The target, a Campylobacter phage-associated protein of the BcepMu gp16 family (possibly one domain of it): MIKQYFKDNCISIRQWAKKHDLSERTTYMVINGQVLGEKNHATSRKVFEALLSEGIIKELPSALKSEREESKAS

The starting antibody Fv: VH: EVKLEESGGGLVQPGGSMKLSCAASGFDFEDYLMDWVRQSPEKGLEWVAEIWTELNDYAIHYAESVKGRFTVSRDDSKSSVYLQMNSLRAEDTGIYYCSGELPQYWGQGTLVTVSA VL: QVVLTQSPGIMSASPGEKVTITCSASSSDSYMYWFQQKPGTSPKLWIYSASNLASGVPARFRGSGSGTSYSLTISRMEAEDAATYYCQQDGDDSSTFGGGTKLEIK

Predicted starting complex, target first:
């Protein structure tokens, strides 16, 4: 889904990552489904947050939502 | 099944040239960044080069130790990545692997020996 | 350029012992992988994103760390765990491997 969006709109992963001040390699891995939003990885969290901010995804991955809820509940 | 197969290694004298090939199958090769990594007893695993996809303008990066001497390329129609090695030195001796970013798959490697 | 320093270079452990191998990065933004390699074979992805076990990796393995300090731990050493372990950091314009840790069984 994310990968297909970038292909369909001819978006360079490298240029998109640069626009958002993100790691190019981490952005590549997220977009190609090799990183699915794991806990304790701030770099990939930033990528998912940027995807959400542009409306490319509708919500953060479940693991990142759980981490946010746990922090809030303390 | 994902398969990566390196070829083209062998014995070469210092200052010589050699071209390695890596044939890929079992995945949509054109969608994935490809790497060359080498291994020697002295240095262990050492990243050599990467080449990005067409969508990313085939962007290329090299390790400093090989910059100016090595050229990476890819041919998406043949699902292949290549490493042209020029001005070879003894320290370039090692097993050369190609690797994809798909859960990380590695070929079996091809041996390059640079010796007088 | 990030430098990865693995420690120790070589170690031995008896069956059942806890093993800890470390990897220190010169910069705090490493996206860390661990690889296992046995003689005559290619490296295999073992741990990705610092703490996630690759498919088929025994549950006795654990990855941890953040920033500049990462570790691979085996809760109870098994004979089949004897291998060389490498850490790797993936950067934007380069990739770097640690020097490796050869783990032997006593």
């Amino acid at each position: 889904m994310i990968k297909q969006y970038f292909k369909d709109n001819c978006i360079s992963i490298r240029q998109w990552a640069k626009k958002h001040d993100l790691s190019e390699r981490t952005t590549y891995m997220v977009i190609n489904g090799q990183v699915l939003g794991e806990k304790n990885h701030a770099t990939s969290r930033k990528v998912f947050e940027a995807l959400l901010s542009e409306g490319i995804i509708k919500e953060l991955p479940s693991a990142l939502k759980s981490e946010r809820e746990e922090s809030k509940a303390s | 099944e994902v398969k990566l197969e390196e070829s083209g290694g062998g014995l070469v004298q210092p200052g010589g040239s050699m071209k390695l090939s890596c044939a890929a199958s079992g995945f949509d090769f054109e969608d994935y960044l490809m790497d060359w990594v080498r291994q020697s007893p002295e240095k262990g695993l050492e990243w050599v080069a990467e080449i990005w996809t067409e969508l990313n303008d085939y962007a290329i990066h090299y390790a400093e130790s090989v910059k100016g001497r090595f050229t990476v390329s890819r041919d998406d129609s043949k699902s292949s990545v290549y490493l042209q090695m020029n001005s070879l030195r003894a320290e370039d001796t090692g097993i050369y692997y190609c690797s994809g970013e798909l859960p990380q798959y590695w070929g079996q490697g091809t041996l390059v020996t640079v010796s007088a | 350029q990030v430098v990865l320093t693995q420690s120790p270079g070589i170690m031995s452990a008896s069956p059942g012992e806890k093993v800890t191998i470390t990897c220190s990065a010169s910069s705090s933004d490493s996206y860390m992988y661990w690889f296992q390699q046995k003689p005559g074979t290619s490296p295999k992805l073992w741990i990705y994103s610092a703490s996630n076990l690759a498919s088929g990796v025994p549950a006795r393995f654990r990855g941890s760390g953040s920033g500049t300090s990462y570790s691979l731990t085996i809760s109870r050493m098994e004979a089949e765990d004897a291998a060389t372990y490498y850490c790797q950091q993936d950067g934007d314009d380069s990739s770097t491997f640690g020097g490796g840790t050869k783990l032997e069984i006593k």

The site centred on a target helix bearing Glu24, Arg25, Tyr28 and Met29. Around it lay the target's basic Lys3 and Lys7, the stretch from Cys10 to Arg14, and a loop carrying Gln34, Val35 and His41. Numbering is sequential along each chain, without an antibody numbering scheme. All structures and effects on binding were computed, and none was measured. Each trial began from the parent, meaning the best design up to that point.

## Trial 1

Heavy-chain p.Leu33Gln was paired with light-chain p.Gly91Ile. The leucine had rested against target Arg25 and Tyr28, with a backbone hydrogen bond to the latter, while the glycine had grazed Arg25. The predicted effect on affinity was strongly detrimental. No reliable bound arrangement emerged, so contacts could not explain the loss or assign it to either substitution.

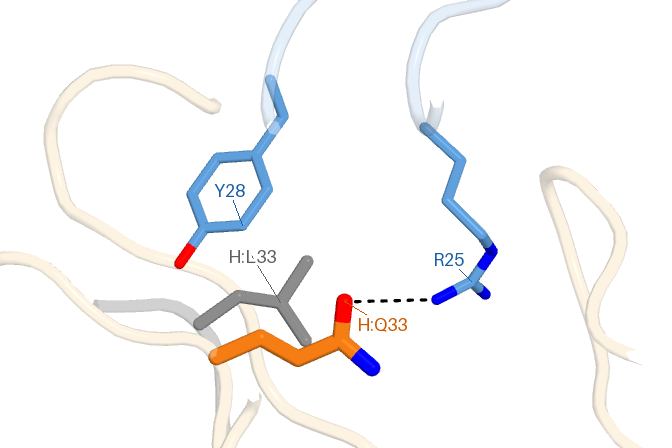
Heavy-chain p.Leu33Gln beside target Arg25 and Tyr28, with the old side chain gray, the new one orange and target residues blue. Here and below, any dashes link polar atoms that lie close in one sampled model; the discussion ignores those that don't recur across predictions.

## Trial 2

Heavy-chain p.Leu33Thr and p.Leu102Tyr replaced the leucine on target Arg25 and Tyr28 and another that just reached target Gln34. The variant was predicted to bind less strongly than the parent. Its placement on the target was too uncertain to reveal new contacts or a cause.

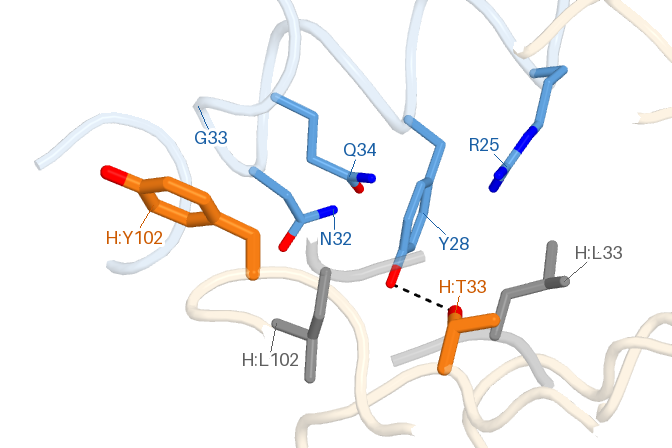
Heavy-chain p.Leu33Thr and p.Leu102Tyr near target Arg25, Tyr28 and Gln34.

## Trial 3

Heavy-chain p.Leu33Tyr and p.Leu102Val changed the same two leucines. Compared with the parent, the pair was predicted to reduce affinity. The tyrosine hydrogen-bonded to target Arg25 and the valine met target Gln34, but heavy-chain Trp52 and Leu55 lost packing against target Arg14, Cys10 and Ile11. Local gains may have been outweighed by disturbance of a neighbouring loop.

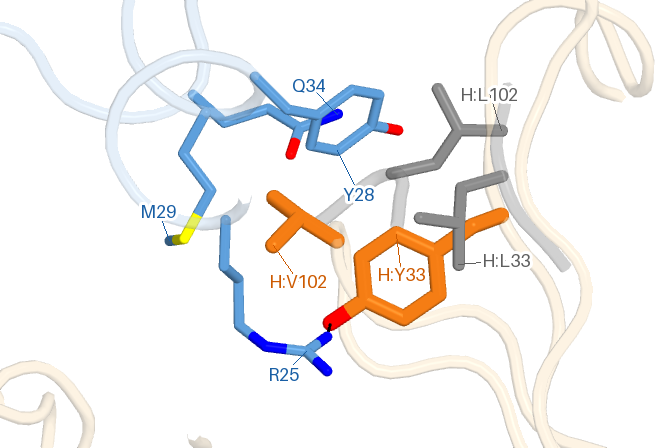
Heavy-chain p.Leu33Tyr and p.Leu102Val with target Arg25, Tyr28, Met29 and Gln34.

## Trial 4

Heavy-chain p.Leu33Arg, beside target Arg25 and Tyr28, came with heavy-chain p.Leu55Tyr, where leucine had lain against target Cys10 and Ile11. The expected effect on affinity was severely detrimental. The complex could not be modelled confidently, so repulsion between the new arginine and target Arg25 remained a conjecture.

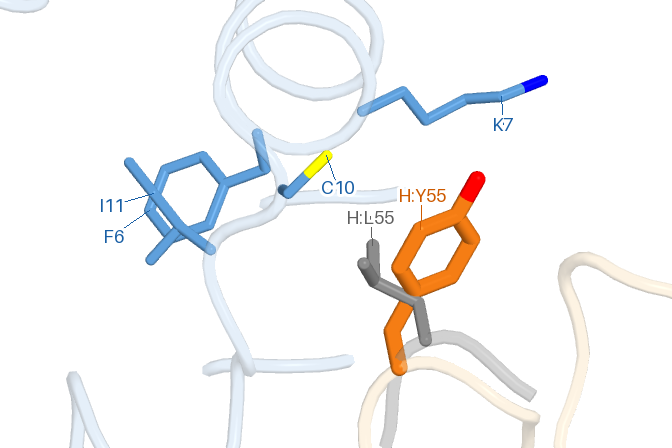
Heavy-chain p.Leu55Tyr, overlaid on the parent's pose, near target Phe6, Lys7, Cys10 and Ile11.

## Trial 5

Heavy-chain p.Asp31Phe and p.Leu33Glu replaced an aspartate salt-bridged to target Lys3 and Lys7, and the leucine on target Arg25 and Tyr28. Modelled binding was weaker than the parent's. The glutamate formed a salt bridge with that arginine, while the phenylalanine lay against both lysines without balancing their charge. The lost ion pairs or the cost of burying an acid could have been responsible.

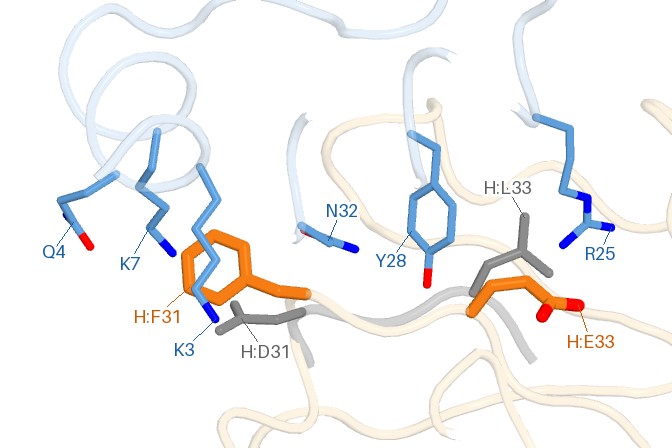
Heavy-chain p.Asp31Phe and p.Leu33Glu with target Lys3, Lys7, Arg25 and Tyr28.

## Trial 6

Heavy-chain p.Asp35Asn and light-chain p.Gly91Tyr altered two residues that had only brushed target Arg25. Together they were predicted to preserve affinity, and the parent was retained. The asparagine made no stable contact, and the tyrosine bonded to that arginine through its backbone. Gains and losses elsewhere may have cancelled out.

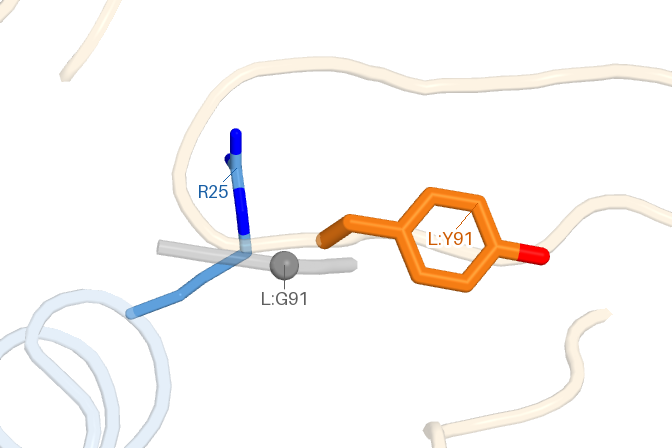
Light-chain p.Gly91Tyr beside target Arg25.

## Trial 7

Heavy-chain p.Asn56Met was combined with heavy-chain p.Glu101Leu. The asparagine had hydrogen-bonded to target Ser12 and the backbone of Ile13 and Arg14. The glutamate had paired with target Arg25 and made a backbone hydrogen bond to Gln34. The predicted effect on affinity was beneficial, and the variant became the parent.

The methionine settled against target Ile13, Arg14, Glu24 and Tyr28, whereas the leucine scarcely reached Gln34. A flexible nonpolar side chain plausibly suited this patch, since even charged residues offer hydrocarbon stems for packing, although neither substitution was tested alone.

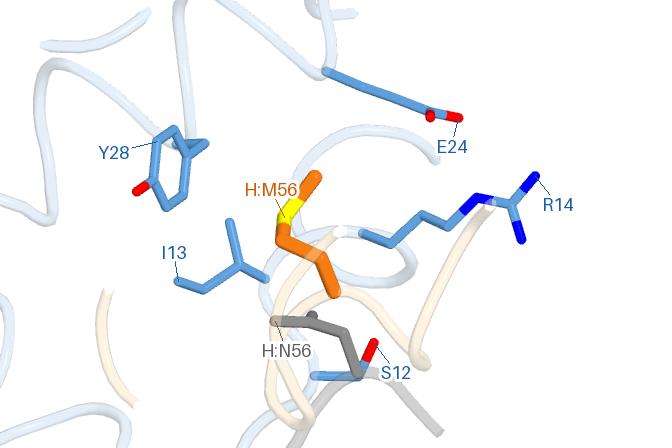
Heavy-chain p.Asn56Met among target Ser12, Ile13, Arg14, Glu24 and Tyr28.

## Trial 8

Heavy-chain p.Asp57Val and light-chain p.Asp92Asn removed two acids. The first had hydrogen-bonded to target Ser12 and leaned on Arg14, and the second had hydrogen-bonded to target Ser23. The variant was expected to bind far less strongly than the parent. No dependable pose showed why, though less negative charge near the target's arginines may have mattered.

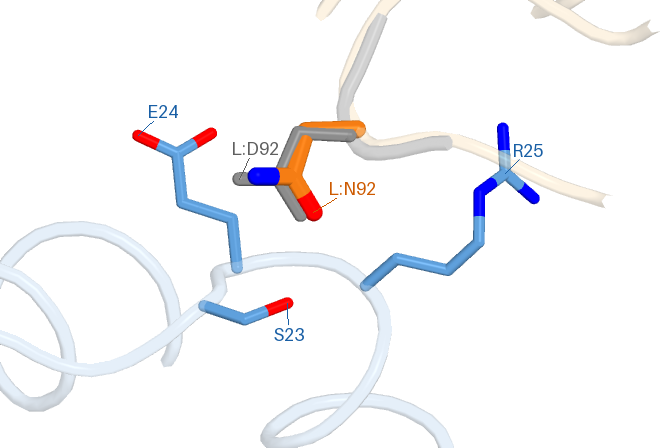
Light-chain p.Asp92Asn, overlaid on the parent's pose, with target Ser23, Glu24 and Arg25.

## Trial 9

Heavy-chain p.Leu33Ile and p.Trp52Lys changed two residues lying against target Tyr28, the tryptophan also covering target Arg25. The pair was predicted to reduce affinity. Isoleucine kept the leucine's contacts. Lysine formed a salt bridge with target Glu24 but sat close to Arg14 and Arg25, suggesting that repulsion and lost aromatic packing outweighed the new ion pair.

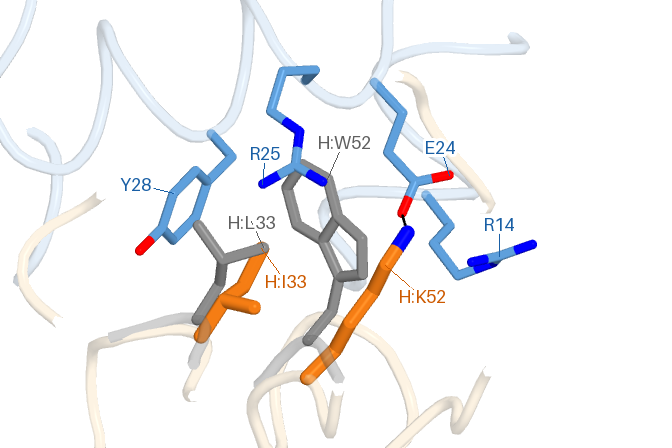
Heavy-chain p.Leu33Ile and p.Trp52Lys with target Arg14, Glu24, Arg25 and Tyr28.

## Trial 10

Heavy-chain p.Thr53Ser and p.Leu102Met replaced a threonine at the edge of target Tyr28 and a leucine whose backbone bonded to target Gln34. Essentially no effect on affinity was expected, so the parent stayed. The serine remained peripheral, and the methionine's packing against target Met29 and Gln34 apparently added little.

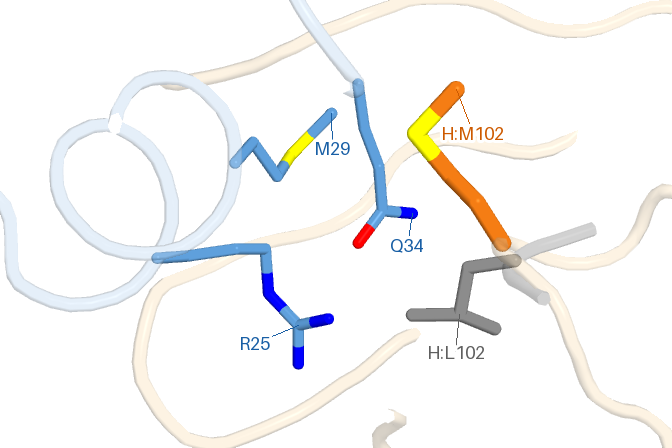
Heavy-chain p.Leu102Met near target Arg25, Met29 and Gln34.

## Trial 11

Heavy-chain p.Leu102Asp came with light-chain p.Ser49His. The leucine had offered its backbone to target Gln34, and the serine had hardly reached target Glu38. The variant was predicted to bind more strongly than the parent, and both substitutions were carried forward.

The aspartate hydrogen-bonded to target Tyr28 and Gln34 and packed against them, while the histidine hydrogen-bonded to target Glu38. Both probably supplied polar partners of suitable reach, but their contributions could not be separated.

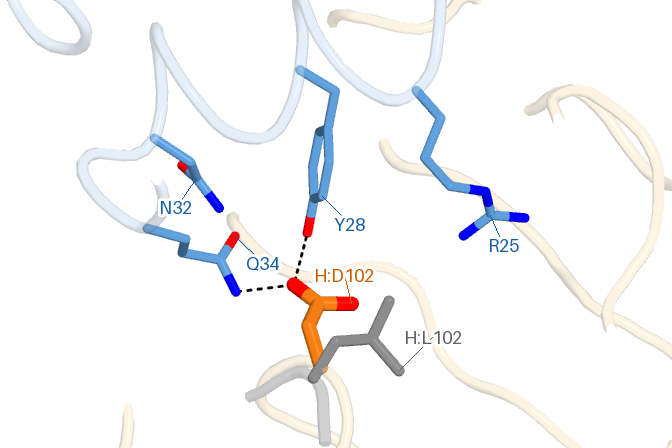
Heavy-chain p.Leu102Asp with target Arg25, Tyr28, Asn32 and Gln34.

## Trial 12

Heavy-chain p.Asp57Thr and light-chain p.Asp29Thr replaced, respectively, the acid touching target Ser12 and Arg14 and one with no persistent contact. They were predicted to reduce affinity. The heavy-chain threonine hydrogen-bonded to target Arg14 but no longer to Ser12, and the light-chain threonine found no partner. As in trial 8, losing an acid beside that arginine may have been costly.

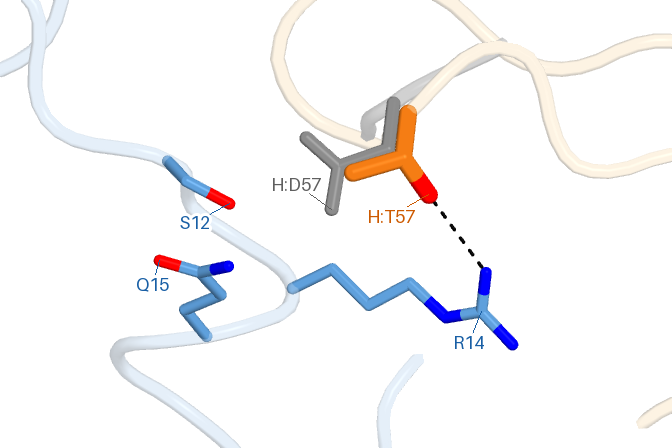
Heavy-chain p.Asp57Thr beside target Ser12, Arg14 and Gln15.

## Trial 13

Heavy-chain p.Glu50Thr replaced a salt-bridge partner of target Arg25, and light-chain p.Asp29Leu changed the unengaged aspartate. The computed effect on affinity was negligible, and neither was kept. Neither new residue held a contact, but light-chain Tyr31 gained contacts with target Arg25 and Thr26. These, and the remaining acid at light-chain Asp90, may have compensated.

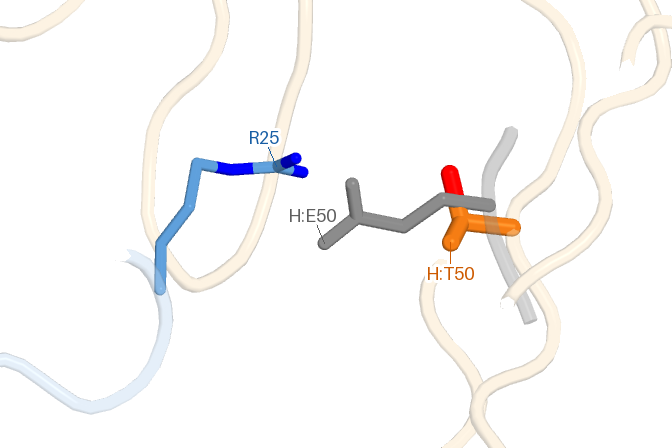
Heavy-chain p.Glu50Thr beside target Arg25.

## Trial 14

Light-chain p.Tyr31Gly and p.Asp90Asn removed a ring that had touched target Met29, Val35 and His41, and a charge paired with target Arg25. The variant was predicted to bind about as strongly as the parent, which was retained. Glycine lost the ring's contacts, asparagine still lay against the arginine, and light-chain Ser51 gained a hydrogen bond to target Asn40. The contacts did not readily explain such tolerance.

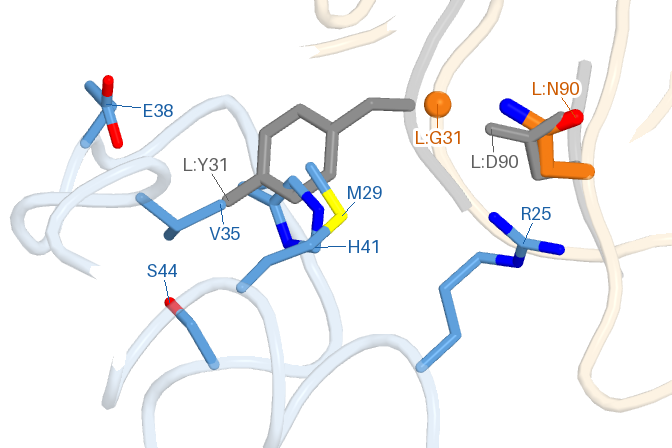
Light-chain p.Tyr31Gly and p.Asp90Asn with target Arg25, Met29, Val35 and His41.

## Trial 15

Heavy-chain p.Asp31Ile accompanied light-chain p.Tyr33Trp. The aspartate had bridged target Lys3 and Lys7, while the tyrosine had skimmed target Met29. The pair was predicted to reduce affinity greatly. Isoleucine kept packing against target Lys3 and a backbone bond to Asn32, and tryptophan remained marginal. The lost salt bridges were the likeliest cause, consistent with trial 5, although the bulkier ring could have contributed.

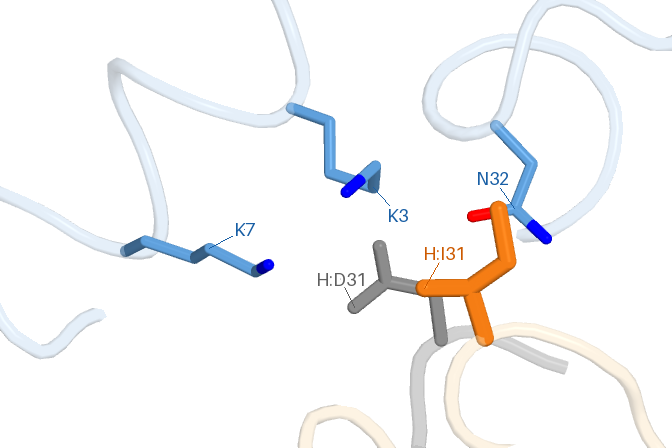
Heavy-chain p.Asp31Ile with target Lys3, Lys7 and Asn32.

## Trial 16

Heavy-chain p.Trp52Tyr changed the ring on target Arg25 and Tyr28, and heavy-chain p.Leu101Glu restored the original residue where leucine had grazed target Gln34. The predicted effect on affinity was beneficial, making this the new parent.

Tyrosine kept the same packing partners, the glutamate did not recover its earlier salt bridge, and light-chain His49 gained packing against target Glu38. The contacts offered no clear explanation, though a better-fitting ring or longer-range attraction to the basic site was possible.

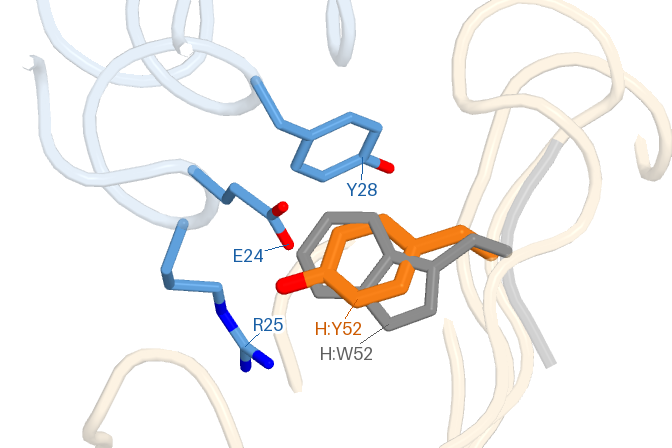
Heavy-chain p.Trp52Tyr with target Glu24, Arg25 and Tyr28.

## Trial 17

Light-chain p.Asp90Glu and p.Gly91Ala enlarged an acid paired with target Arg25 and a glycine that just touched it. Modelled binding was about as strong as the parent's, and the substitutions were not adopted. Glutamate preserved the salt bridge and alanine made a backbone hydrogen bond to the same arginine, suggesting room for small changes with little reward.

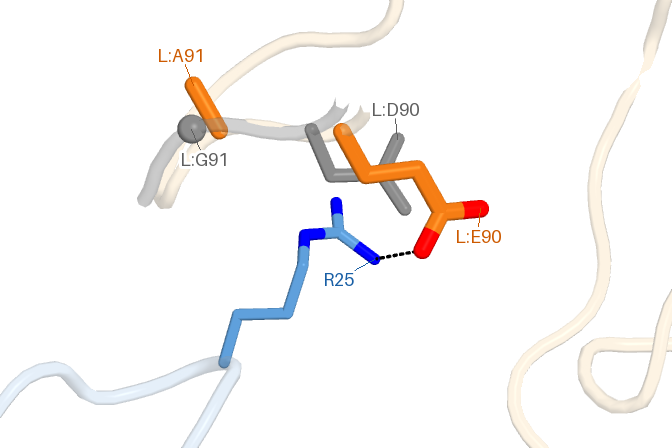
Light-chain p.Asp90Glu and p.Gly91Ala beside target Arg25.

## The resulting design

The best design came from trial 16: VH: EVKLEESGGGLVQPGGSMKLSCAASGFDFEDYLMDWVRQSPEKGLEWVAEIYTELMDYAIHYAESVKGRFTVSRDDSKSSVYLQMNSLRAEDTGIYYCSGEDPQYWGQGTLVTVSA VL: QVVLTQSPGIMSASPGEKVTITCSASSSDSYMYWFQQKPGTSPKLWIYHASNLASGVPARFRGSGSGTSYSLTISRMEAEDAATYYCQQDGDDSSTFGGGTKLEIK

It carried heavy-chain p.Trp52Tyr, p.Asn56Met and p.Leu102Asp with light-chain p.Ser49His. Its interface was modelled confidently, and its predicted binding was far better than that of the starting design.

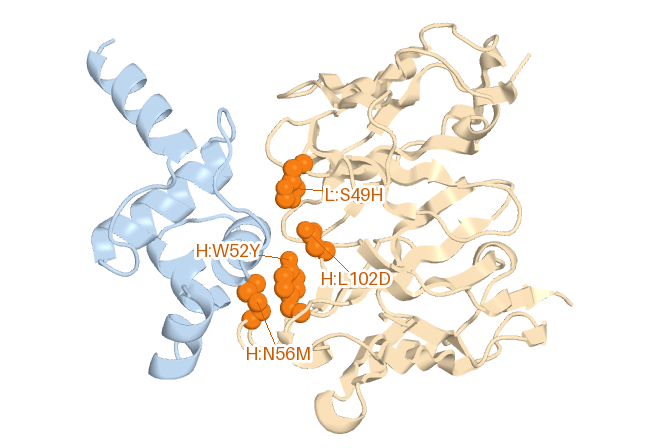
The final complex, with the target pale blue, the binder pale orange and side chains differing from the start as orange spheres.

## What the target wanted

The predictions favored nonpolar and aromatic packing at the centre: heavy-chain Leu33 and Tyr52 against target Arg25 and Tyr28, and heavy-chain Met56 among target Ile13, Arg14, Glu24 and Tyr28. Around this core they favored acids, with heavy-chain Asp31 facing target Lys3 and Lys7, heavy-chain Asp57 at target Ser12, and light-chain Asp92 at target Ser23 and the adjoining backbone. Polar partners suited the target loop, with heavy-chain Asp102 at target Gln34 and light-chain His49 at target Glu38.

Some visible contacts appeared dispensable. Light-chain Tyr31 could be removed at little predicted cost, as could the charge of either heavy-chain Glu50 or light-chain Asp90 while the other remained near target Arg25.

The predictions disfavored replacing heavy-chain Leu33, placing positive charge near the target's arginines, and neutralizing heavy-chain Asp31, heavy-chain Asp57 or light-chain Asp92. Because substitutions always came in pairs, each preference was an inference, firmest where several trials agreed.